# Mutating a nanobody against a DUF4157 protein

The target was a DUF4157 domain-containing protein, of which the sequence used may represent a single domain. The binder was a 119-residue nanobody.

Target sequence: MVAAAKPDRFDALEAYVSELQEALGITIWKVTVIREASDVEAWADINPHEQAESAELRVSYDFWKQTPEHQREILAHEMLHIVTARLDQTVESLEEAFGKVAWAVYEPQYVNATERVVDHIAKVLAPNLPLPAFPKA

Starting nanobody: QVQLQESGGGLVQPGGSLRLSCAASGFTFSDYYMSWVRQAPGEGREWVSTISFGGDSTYYADSVKGRFTIARDNVKNTLYLLMDSLKSDDTAVYYCARHRGFSSPFDYWGQGTQVTVSS

The two are predicted to dock like this:
């Protein structure tokens, strides 16, 4: 007896992430989708490791409830952090040179500026990226 | 000290309207995305709406799209949710939350304001 296994939504997410990597020109990076449900605090996050050219991607329970257009924009935003990873690493390497006081002043400003750049680029690019189609739960 | 204080909740009839407010203090309000999240009794939290730093982008859950409007006033440091055409399904405690960017975790929440929609 053979029943075709229905692809789960994490399998579909892995495939879609590969499509986004092609469209964004970051195929050398290994992106691992973490299969644990995350909590409600964000739609997604990514943790890039610039030297290894690898990243972990997580999505929240609420991510699956978003429209395909919104899911696309969320994931494009996270994937763009891969594009900026070397710049981010270059800035992060200044922490020791700055010392604790100066870094505490600077780092929040850098993070805010980076989020604004990534937001802007994701918003402009997302309409030209493929739409996802994830299986319902 | 970071503070988010919601207000404007109450009892309304179906089809009615409410305007929720969230007063923010203790941080640079315009540096944050702001969101509304609601929780009905016995349910998990449900994201409702999000607004970008300057208000140029707004996002809505399908269940509220066309009926709710999120807005912010970065001079008064206040977030708003204009709720029209209310339904019993909208009954919940409504929280405002801040986050650093589009999909960043919510890092601070208000205490919530109760909205009850019943005949």
């Amino acid at each position: 007896m053979v029943a075709a296994a229905k692809p789960d939504r994490f399998d579909a997410l892995e495939a879609y992430v590969s499509e986004l990597q092609e469209a964004l020109g970051i195929t050398i990076w290994k992106v691992t989708v973490i299969r644990e449900a995350s909590d409600v605090e964000a739609w997604a996050d990514i943790n890039p490791h610039e030297q290894a050219e690898s990243a972990e991607l997580r999505v929240s329970y609420d991510f699956w409830k978003q429209t395909p257009e919104h899911q696309r924009e969320i994931l494009a935003h996270e994937m763009l952090h891969i594009v900026t990873a070397r710049l981010d690493q270059t800035v992060e390497s200044l922490e020791e040179a700055f010392g604790k006081v100066a870094w505490a002043v600077y780092e929040p400003q850098y993070v805010n500026a980076t989020e604004r750049v990534v937001d802007h680029i994701a918003k402009v690019l997302a309409p030209n990226l493929p739409l996802p189609a994830f299986p319902k739960a | 000290q970071v503070q988010l204080q919601e207000s404007g909740g109450g009892l309304v009839q179906p089809g009615g309207s409410l305007r929720l407010s969230c007063a923010a203090s203790g941080f640079t309000f315009s540096d944050y995305y702001m969101s509304w999240v609601r929780q009905a009794p016995g349910e998990g939290r449900e994201w409702v709406s999000t607004i970008s730093f300057g208000g140029d982008s707004t996002y809505y859950a399908d269940s509220v799209k066309g009926r709710f409007t999120i807005a912010r006033d970065n001079v008064k440091n206040t977030l708003y949710l204009l709720m029209d055409s209310l339904k019993s399904d909208d009954t919940a405690v409504y929280y405002c939350a801040r986050h650093r960017g589009f999909s960043s975790p919510f890092d601070y929440w208000g205490q919530g304001t109760q909205v009850t929609v019943s005949s």

The site on the target combined a loop and strand running from Asp39 to Asp45 with helical surfaces that included His70 to Glu78 and Glu107 to Asp119. Numbering is sequential along each chain and follows no antibody scheme.

Every structure and every effect on binding described here was computed by a predictive model, not measured. Each step mutated the best design so far, called the parent, and only an improved variant replaced it.

## Side chains in CDR1 and CDR3

Step 1 made Tyr33Trp in CDR1. The starting nanobody could not be placed reliably on the target, so the tyrosine had no known partners. The predicted verdict was a loss. The tryptophan variant had no dependable placement either, leaving no contacts to explain the result.

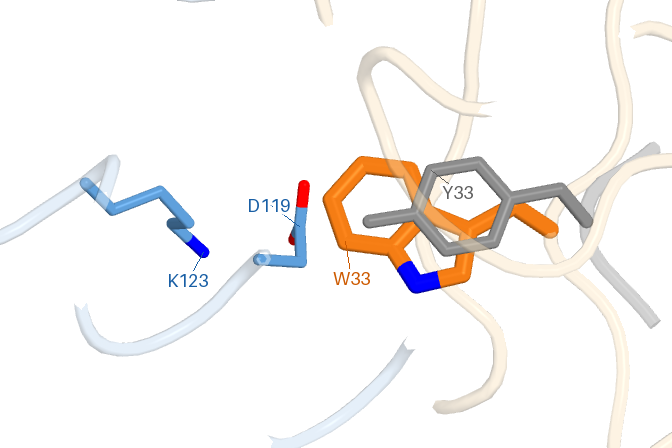
Tyr33Trp is shown near target Asp119 and Lys123, with the old side chain in gray, the new one in orange and target residues in blue. Here and below, any dashes link polar atoms that lie close in one sampled model; only those that persist from model to model count as bonds in the text.

Step 2 made Phe102Val in CDR3, where the phenylalanine's partners were likewise unknown. The mutation was expected to leave binding about the same. With neither complex well defined, this said little about what the position needed.

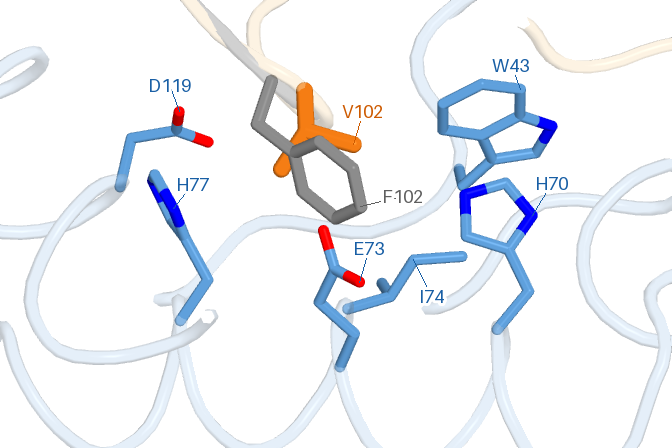
Phe102Val is shown with target Trp43, His70, Glu73, Ile74 and His77.

Step 3 combined Tyr33Phe + Ser104Thr, again at residues without assignable contacts. With the pair introduced, the computed affinity fell. The binding mode remained uncertain, and neither mutation could be singled out as the cause.

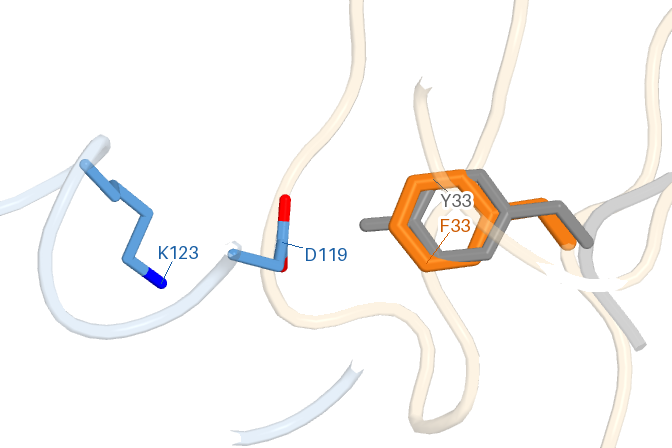
Tyr33Phe is shown beside target Asp119 and Lys123.

Step 4 made Asp31Met in CDR1, replacing an aspartate whose surroundings were undefined. The modelled interaction benefited greatly, and this variant became the parent. The nanobody now took up a definite position, with Met31 lying against target Pro108, Gln109 and Asn112 and forming a backbone-mediated hydrogen bond to Asn112. This uncharged patch of helix probably suited a nonpolar side chain better than a carboxylate, which is costly to withdraw from water.

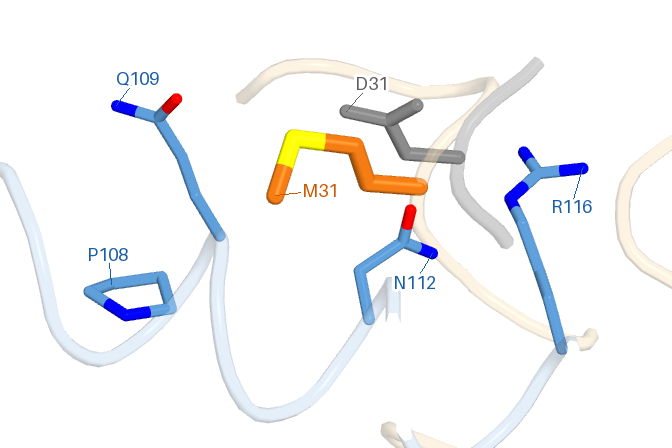
Asp31Met is shown with target Pro108, Gln109, Asn112 and Arg116.

Step 5 made Pro105Asp in CDR3, where the proline rested against target Glu41. The computed verdict was a large loss. The complex became uncertain again. A plausible cause was repulsion from target Glu41 and nearby Asp45, perhaps compounded by the loss of proline's rigidity.

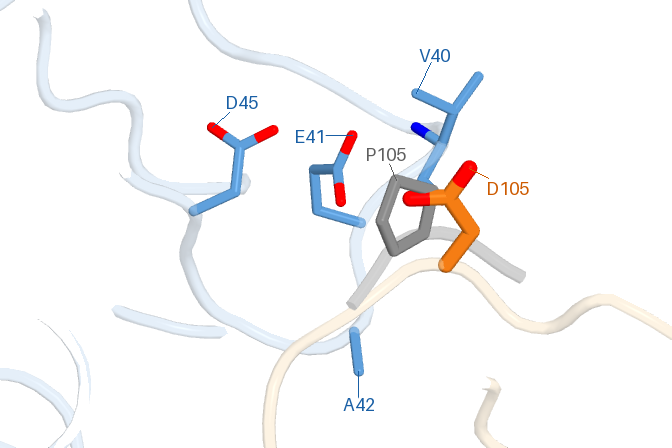
Pro105Asp is shown with target Val40, Glu41, Ala42 and Asp45.

Step 6 made Phe102Tyr, at a ring that sat among target Trp43, Glu73, Ile74 and His77. Adding the hydroxyl was predicted to make little difference to binding, so the parent stayed. Tyr102 kept those neighbours and hydrogen-bonded to target His70 and Glu73, while binder Tyr33 lost its packing against target Asp119. The gains and the loss may have offset each other.

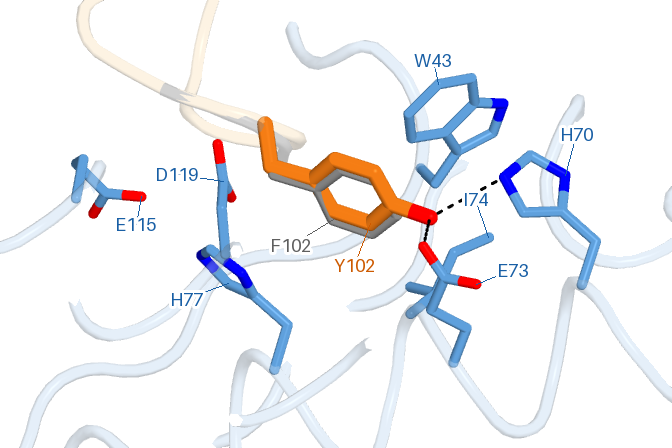
Phe102Tyr is shown among target Trp43, His70, Glu73, Ile74 and His77.

## The CDR2 loop

Step 7 made Gly54Asp, at a glycine with no consistent target contact. With the aspartate introduced, the predicted affinity rose, and the mutation joined Met31 in the parent. Asp54 formed a salt bridge with target Arg116, the likely source of the gain. Although the site was largely acidic, this basic residue offered a local partner for a negative charge.

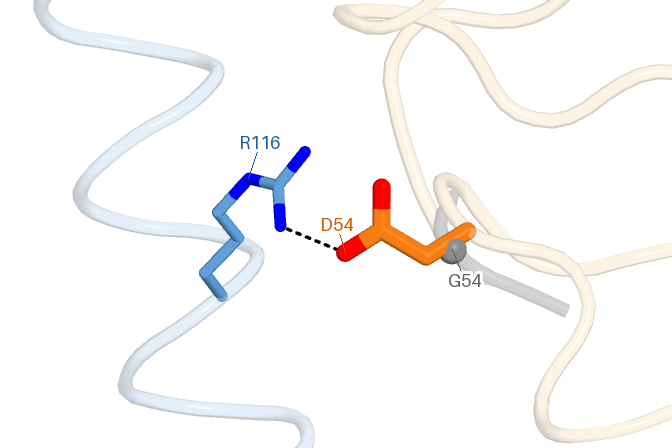
Gly54Asp is shown with target Arg116.

## CDR3 along the target's loop and strand

Step 8 combined Ser103Leu + Phe106Ile. The serine touched target Ala44 and hydrogen-bonded to its backbone and to Glu78. The phenylalanine lay across target Val40, Glu41 and Ala42, pairing backbones with Val40. The modelled interaction suffered badly. No reliable placement survived. Leucine may have crowded a polar space, or isoleucine may have covered the loop poorly, but the two effects could not be separated.

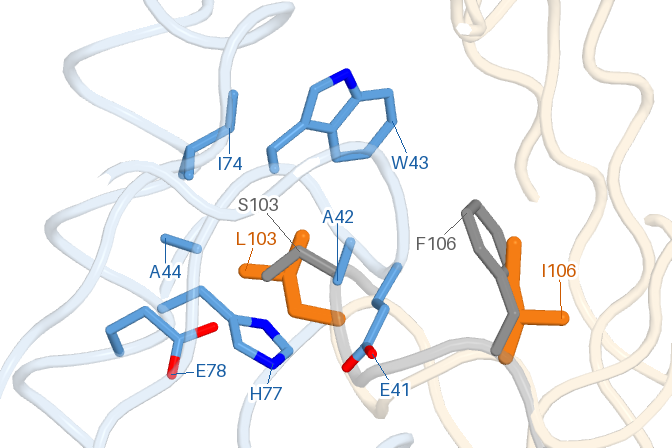
Ser103Leu + Phe106Ile is shown with target Glu41, Ala42, Trp43, Ala44 and Glu78.

Step 9 combined Phe102Tyr + Pro105Arg. In this parent the phenylalanine still met target Trp43, Glu73, Ile74 and His77, and the proline touched target Asp45. The predicted verdict was a gain, and both mutations were carried forward.

Tyr102 again added hydrogen bonds to target His70 and Glu73. Arg105 lay along target Val40, Glu41 and Asp45 and formed a salt bridge with Glu41, although it also approached the like charge of target Arg58. Binder Ser104 gained a backbone hydrogen bond with target Ala44 as binder Ser103 lost its packing there, and the nanobody's framework Arg45 reached target Asp39. Since the tyrosine alone had been neutral in an earlier parent, charge pairing by Arg105 plausibly contributed, though the mutations may have worked together.

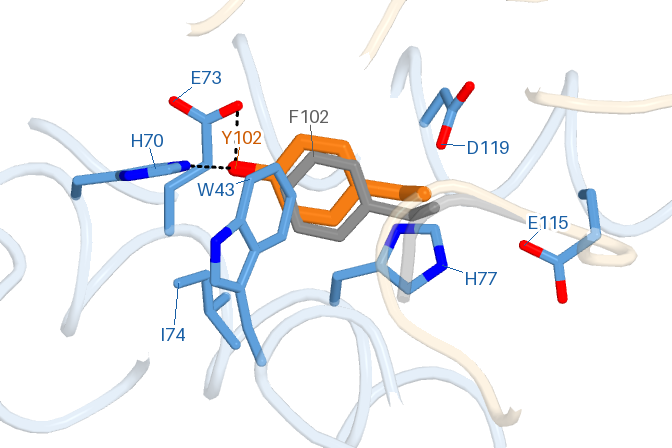
Phe102Tyr is shown with target Trp43, His70, Glu73, Ile74 and His77.

Step 10 made Phe106Tyr, at the residue that covered target Val40, Glu41 and Ala42 and paired backbones with Val40. Adding this hydroxyl was expected to make binding much weaker. Tyr106 only grazed target Glu41. Contacts shifted elsewhere too: the nanobody's framework lost links to target Asp39 and Asp62, while binder Tyr33 and Tyr59 found hydrogen bonds to target Lys123 and Glu73, respectively. The ring's resting place apparently could not accommodate an extra polar group.

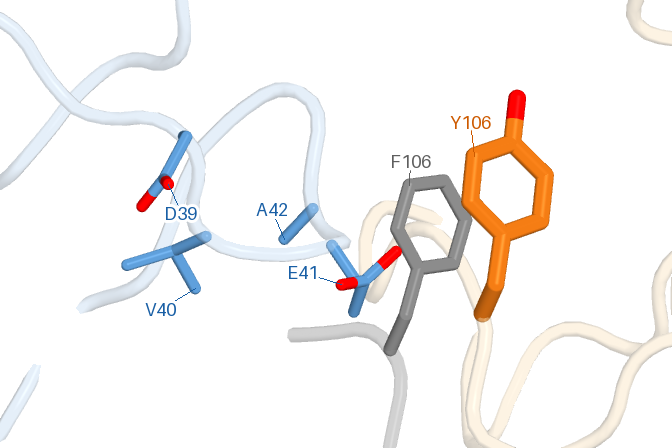
Phe106Tyr is shown beside target Asp39, Val40, Glu41 and Ala42.

Step 11 combined Ser104Ile + Phe106Ile. The serine's backbone hydrogen-bonded to those of target Ala42 and Ala44, while the phenylalanine covered target Val40 to Ala42. With both isoleucines introduced, the computed affinity fell sharply. Ile104 made only glancing contacts, Ile106 retained just target Glu41, and both positions lost their backbone pairing. Branched side chains may have kept the two backbones apart, though neither mutation was tested alone.

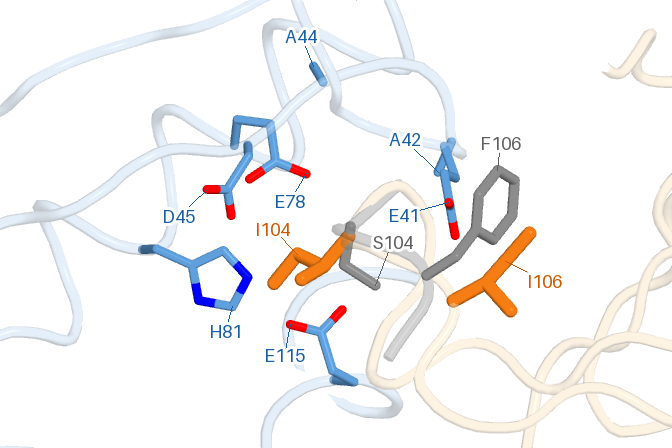
Ser104Ile + Phe106Ile is shown with target Glu41, Ala42, Ala44, Asp45 and Glu78.

## The CDRs across the target's helices and acidic loop

Step 12 combined Met31Tyr + Ser52Asn. The methionine lay against target Pro108, Gln109 and Asn112, whereas the CDR2 serine had no steady partner. The predicted interaction benefited, and the parent took on both mutations. Tyr31 kept the same neighbours and the backbone-mediated bond to target Asn112, Asn52 found no regular contact, and binder Ser103 lost its packing against target Trp43. A flat ring might have covered the helix better, but the contacts neither explained the gain nor showed which mutation supplied it.

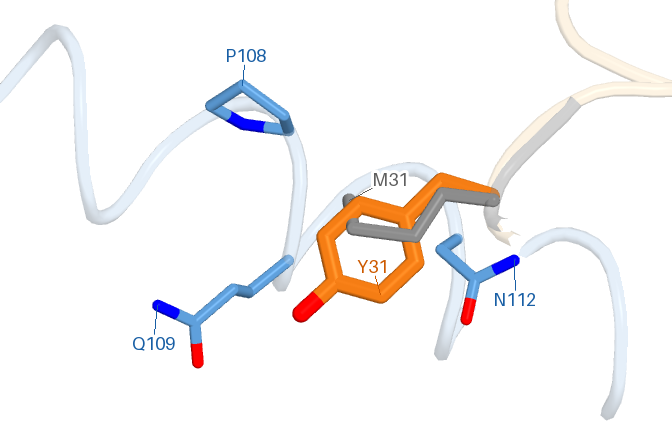
Met31Tyr is shown against target Pro108, Gln109 and Asn112.

Step 13 combined Ser30Asp + Arg105Asp. The serine only brushed target Asn112 and Arg116, while the arginine now formed salt bridges with target Glu41 and Asp45. The computed verdict was a loss. Asp30 gained a backbone-mediated hydrogen bond to target Arg116, but Asp105 faced the arginine's former partners with a like charge, and framework contacts to target Asp39 and Asp62 were lost. Repulsion was a likely cause, consistent with step 5, although the pair did not isolate it.

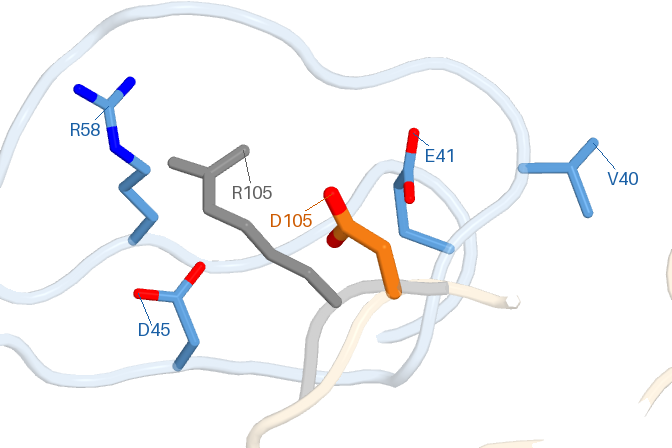
Arg105Asp is shown with target Val40, Glu41, Asp45 and Arg58.

Step 14 made Ser103Tyr, at a serine that hydrogen-bonded to the backbone of target Ala42 and Ala44. The mutation was predicted to make binding far weaker. Tyr103 settled among target Trp43, Glu73, Ile74 and His77, the partners of binder Tyr102 in the parent, and Tyr102 picked up a backbone-mediated bond to target Asp119. The large ring probably could not fit where the serine had been and pushed CDR3 out of register.

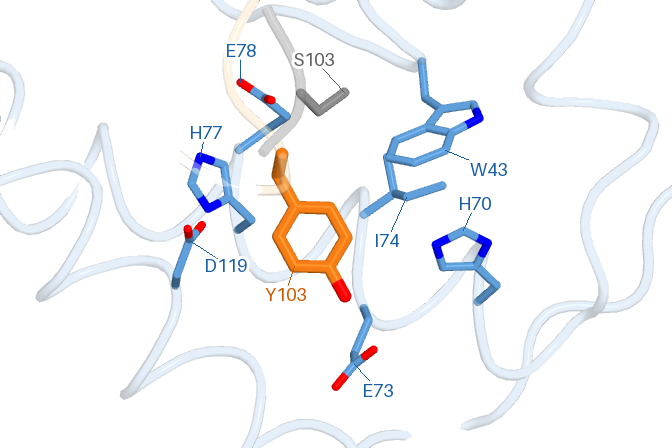
Ser103Tyr is shown among target Trp43, Glu73, Ile74, His77 and Glu78.

Step 15 made Tyr31Arg, replacing the ring that lay on target Pro108, Gln109 and Asn112. With the arginine introduced, the modelled affinity dropped steeply. The nanobody could no longer be placed with confidence. Aspartate and arginine had now both fared poorly where methionine and tyrosine were accommodated, suggesting that this patch disfavored charge of either sign.

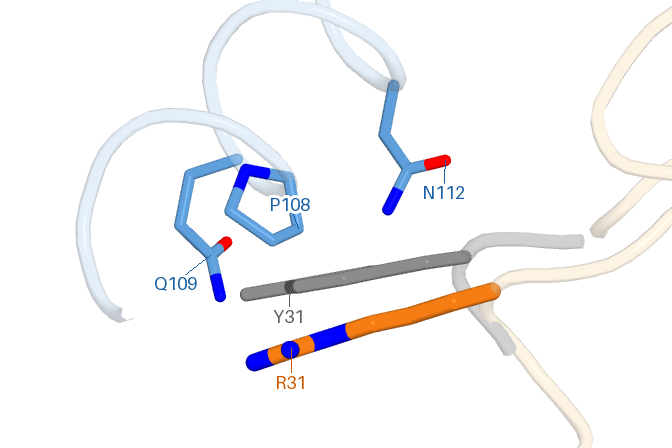
Tyr31Arg is shown with target Pro108, Gln109 and Asn112.

Step 16 combined Tyr102Ala + Ser103Asn. The tyrosine sat between target Trp43 and the helix bearing His70 to His77, and the serine bonded to the backbone of target Ala42 and Ala44. The predicted interaction suffered. Ala102 scarcely reached the target, while Asn103 touched target Ala44 and hydrogen-bonded to Glu78 and the Ile74 backbone. These polar contacts may have failed to make up for the missing ring, although the asparagine could have carried its own cost.

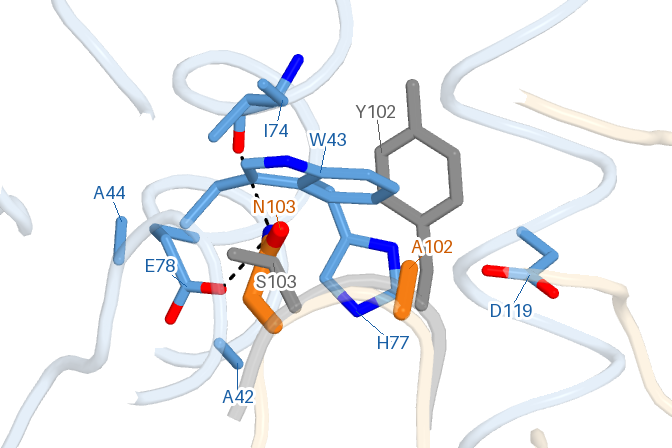
Tyr102Ala + Ser103Asn is shown with target Ala42, Trp43, Ala44, Ile74, His77 and Glu78.

Step 17 made Arg105Ser, at the residue paired with target Glu41 and Asp45. The predicted verdict was a loss. Ser105 hardly met either acid, and binder Ser104 lost its backbone bonds to target Ala42 and Ala44. Because serine introduced no repulsion, the result suggested that the arginine was useful in itself, perhaps also steadying the neighbouring backbone.

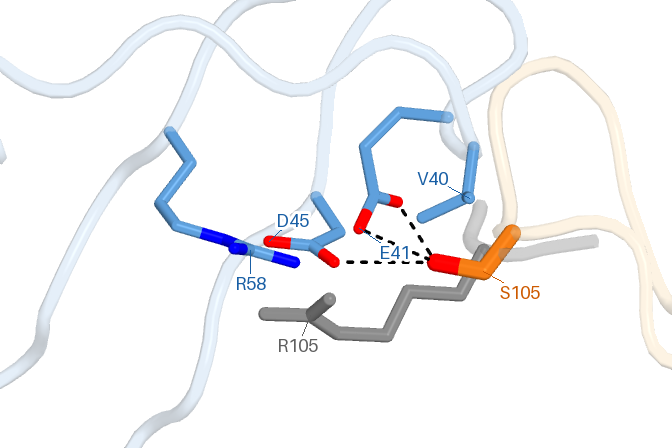
Arg105Ser is shown beside target Val40, Glu41, Asp45 and Arg58.

Step 18 made Tyr102Phe, at the ring that lay among target Trp43, Glu73, Ile74 and His77 and hydrogen-bonded to His70 and Glu73. Removing the hydroxyl was expected to make binding weaker. Phe102 preserved the packing without those hydrogen bonds, and binder Ser104 lost its backbone bond to target Ala44. The hydroxyl seemed to help here despite being neutral in step 6, so its value probably depended on the other mutations present.

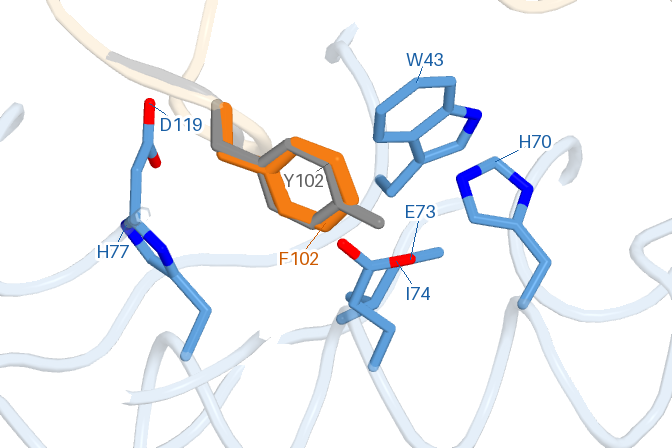
Tyr102Phe is shown with target Trp43, His70, Glu73, Ile74 and His77.

## The whole interface

The best design came from step 12 and carried Asp31Tyr + Ser52Asn + Gly54Asp + Phe102Tyr + Pro105Arg. It was predicted to bind far better than the starting nanobody, with a confidently modelled interface.

Final nanobody: QVQLQESGGGLVQPGGSLRLSCAASGFTFSYYYMSWVRQAPGEGREWVSTINFDGDSTYYADSVKGRFTIARDNVKNTLYLLMDSLKSDDTAVYYCARHRGYSSRFDYWGQGTQVTVSS

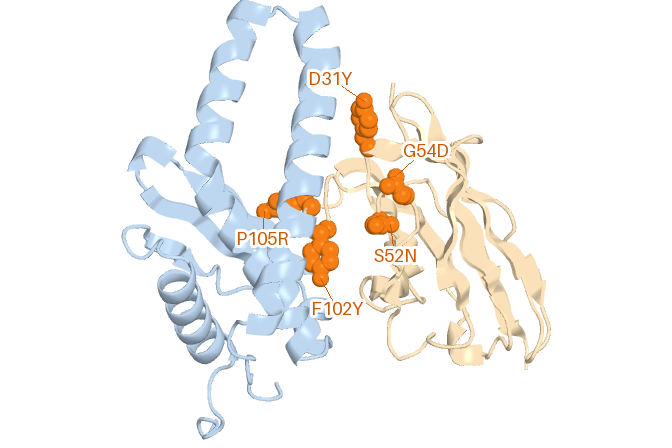
The final complex is shown with the target in pale blue, the binder in pale orange and the side chains that differ from the start as orange spheres.

The predictions favored a binder with a sizeable uncharged side chain at position 31, methionine or tyrosine, against target Pro108, Gln109 and Asn112. At binder position 102 they favored an aromatic ring beside target Trp43, ultimately a tyrosine able to bond with target His70 and Glu73. Charges did best when matched locally, with binder Asp54 facing target Arg116 and binder Arg105 facing target Glu41 and Asp45.

Along the target's loop and strand, the models preferred small serines at binder positions 103 and 104 and phenylalanine at 106, which together maintained hydrogen bonds to the target backbone. Unchanged residues completed the interface, including binder Tyr33 on target Asp119, binder Arg45 and Arg100 paired with target Asp39 and Glu107, and binder Trp47, Thr50 and Tyr59 around target Trp43.

The predictions argued against a charge at binder position 31, an acid at 105, a large ring at 103 and a hydroxyl at 106. Branched aliphatic residues at 103, 104 and 106 also looked unfavorable, although that evidence came only from paired mutations.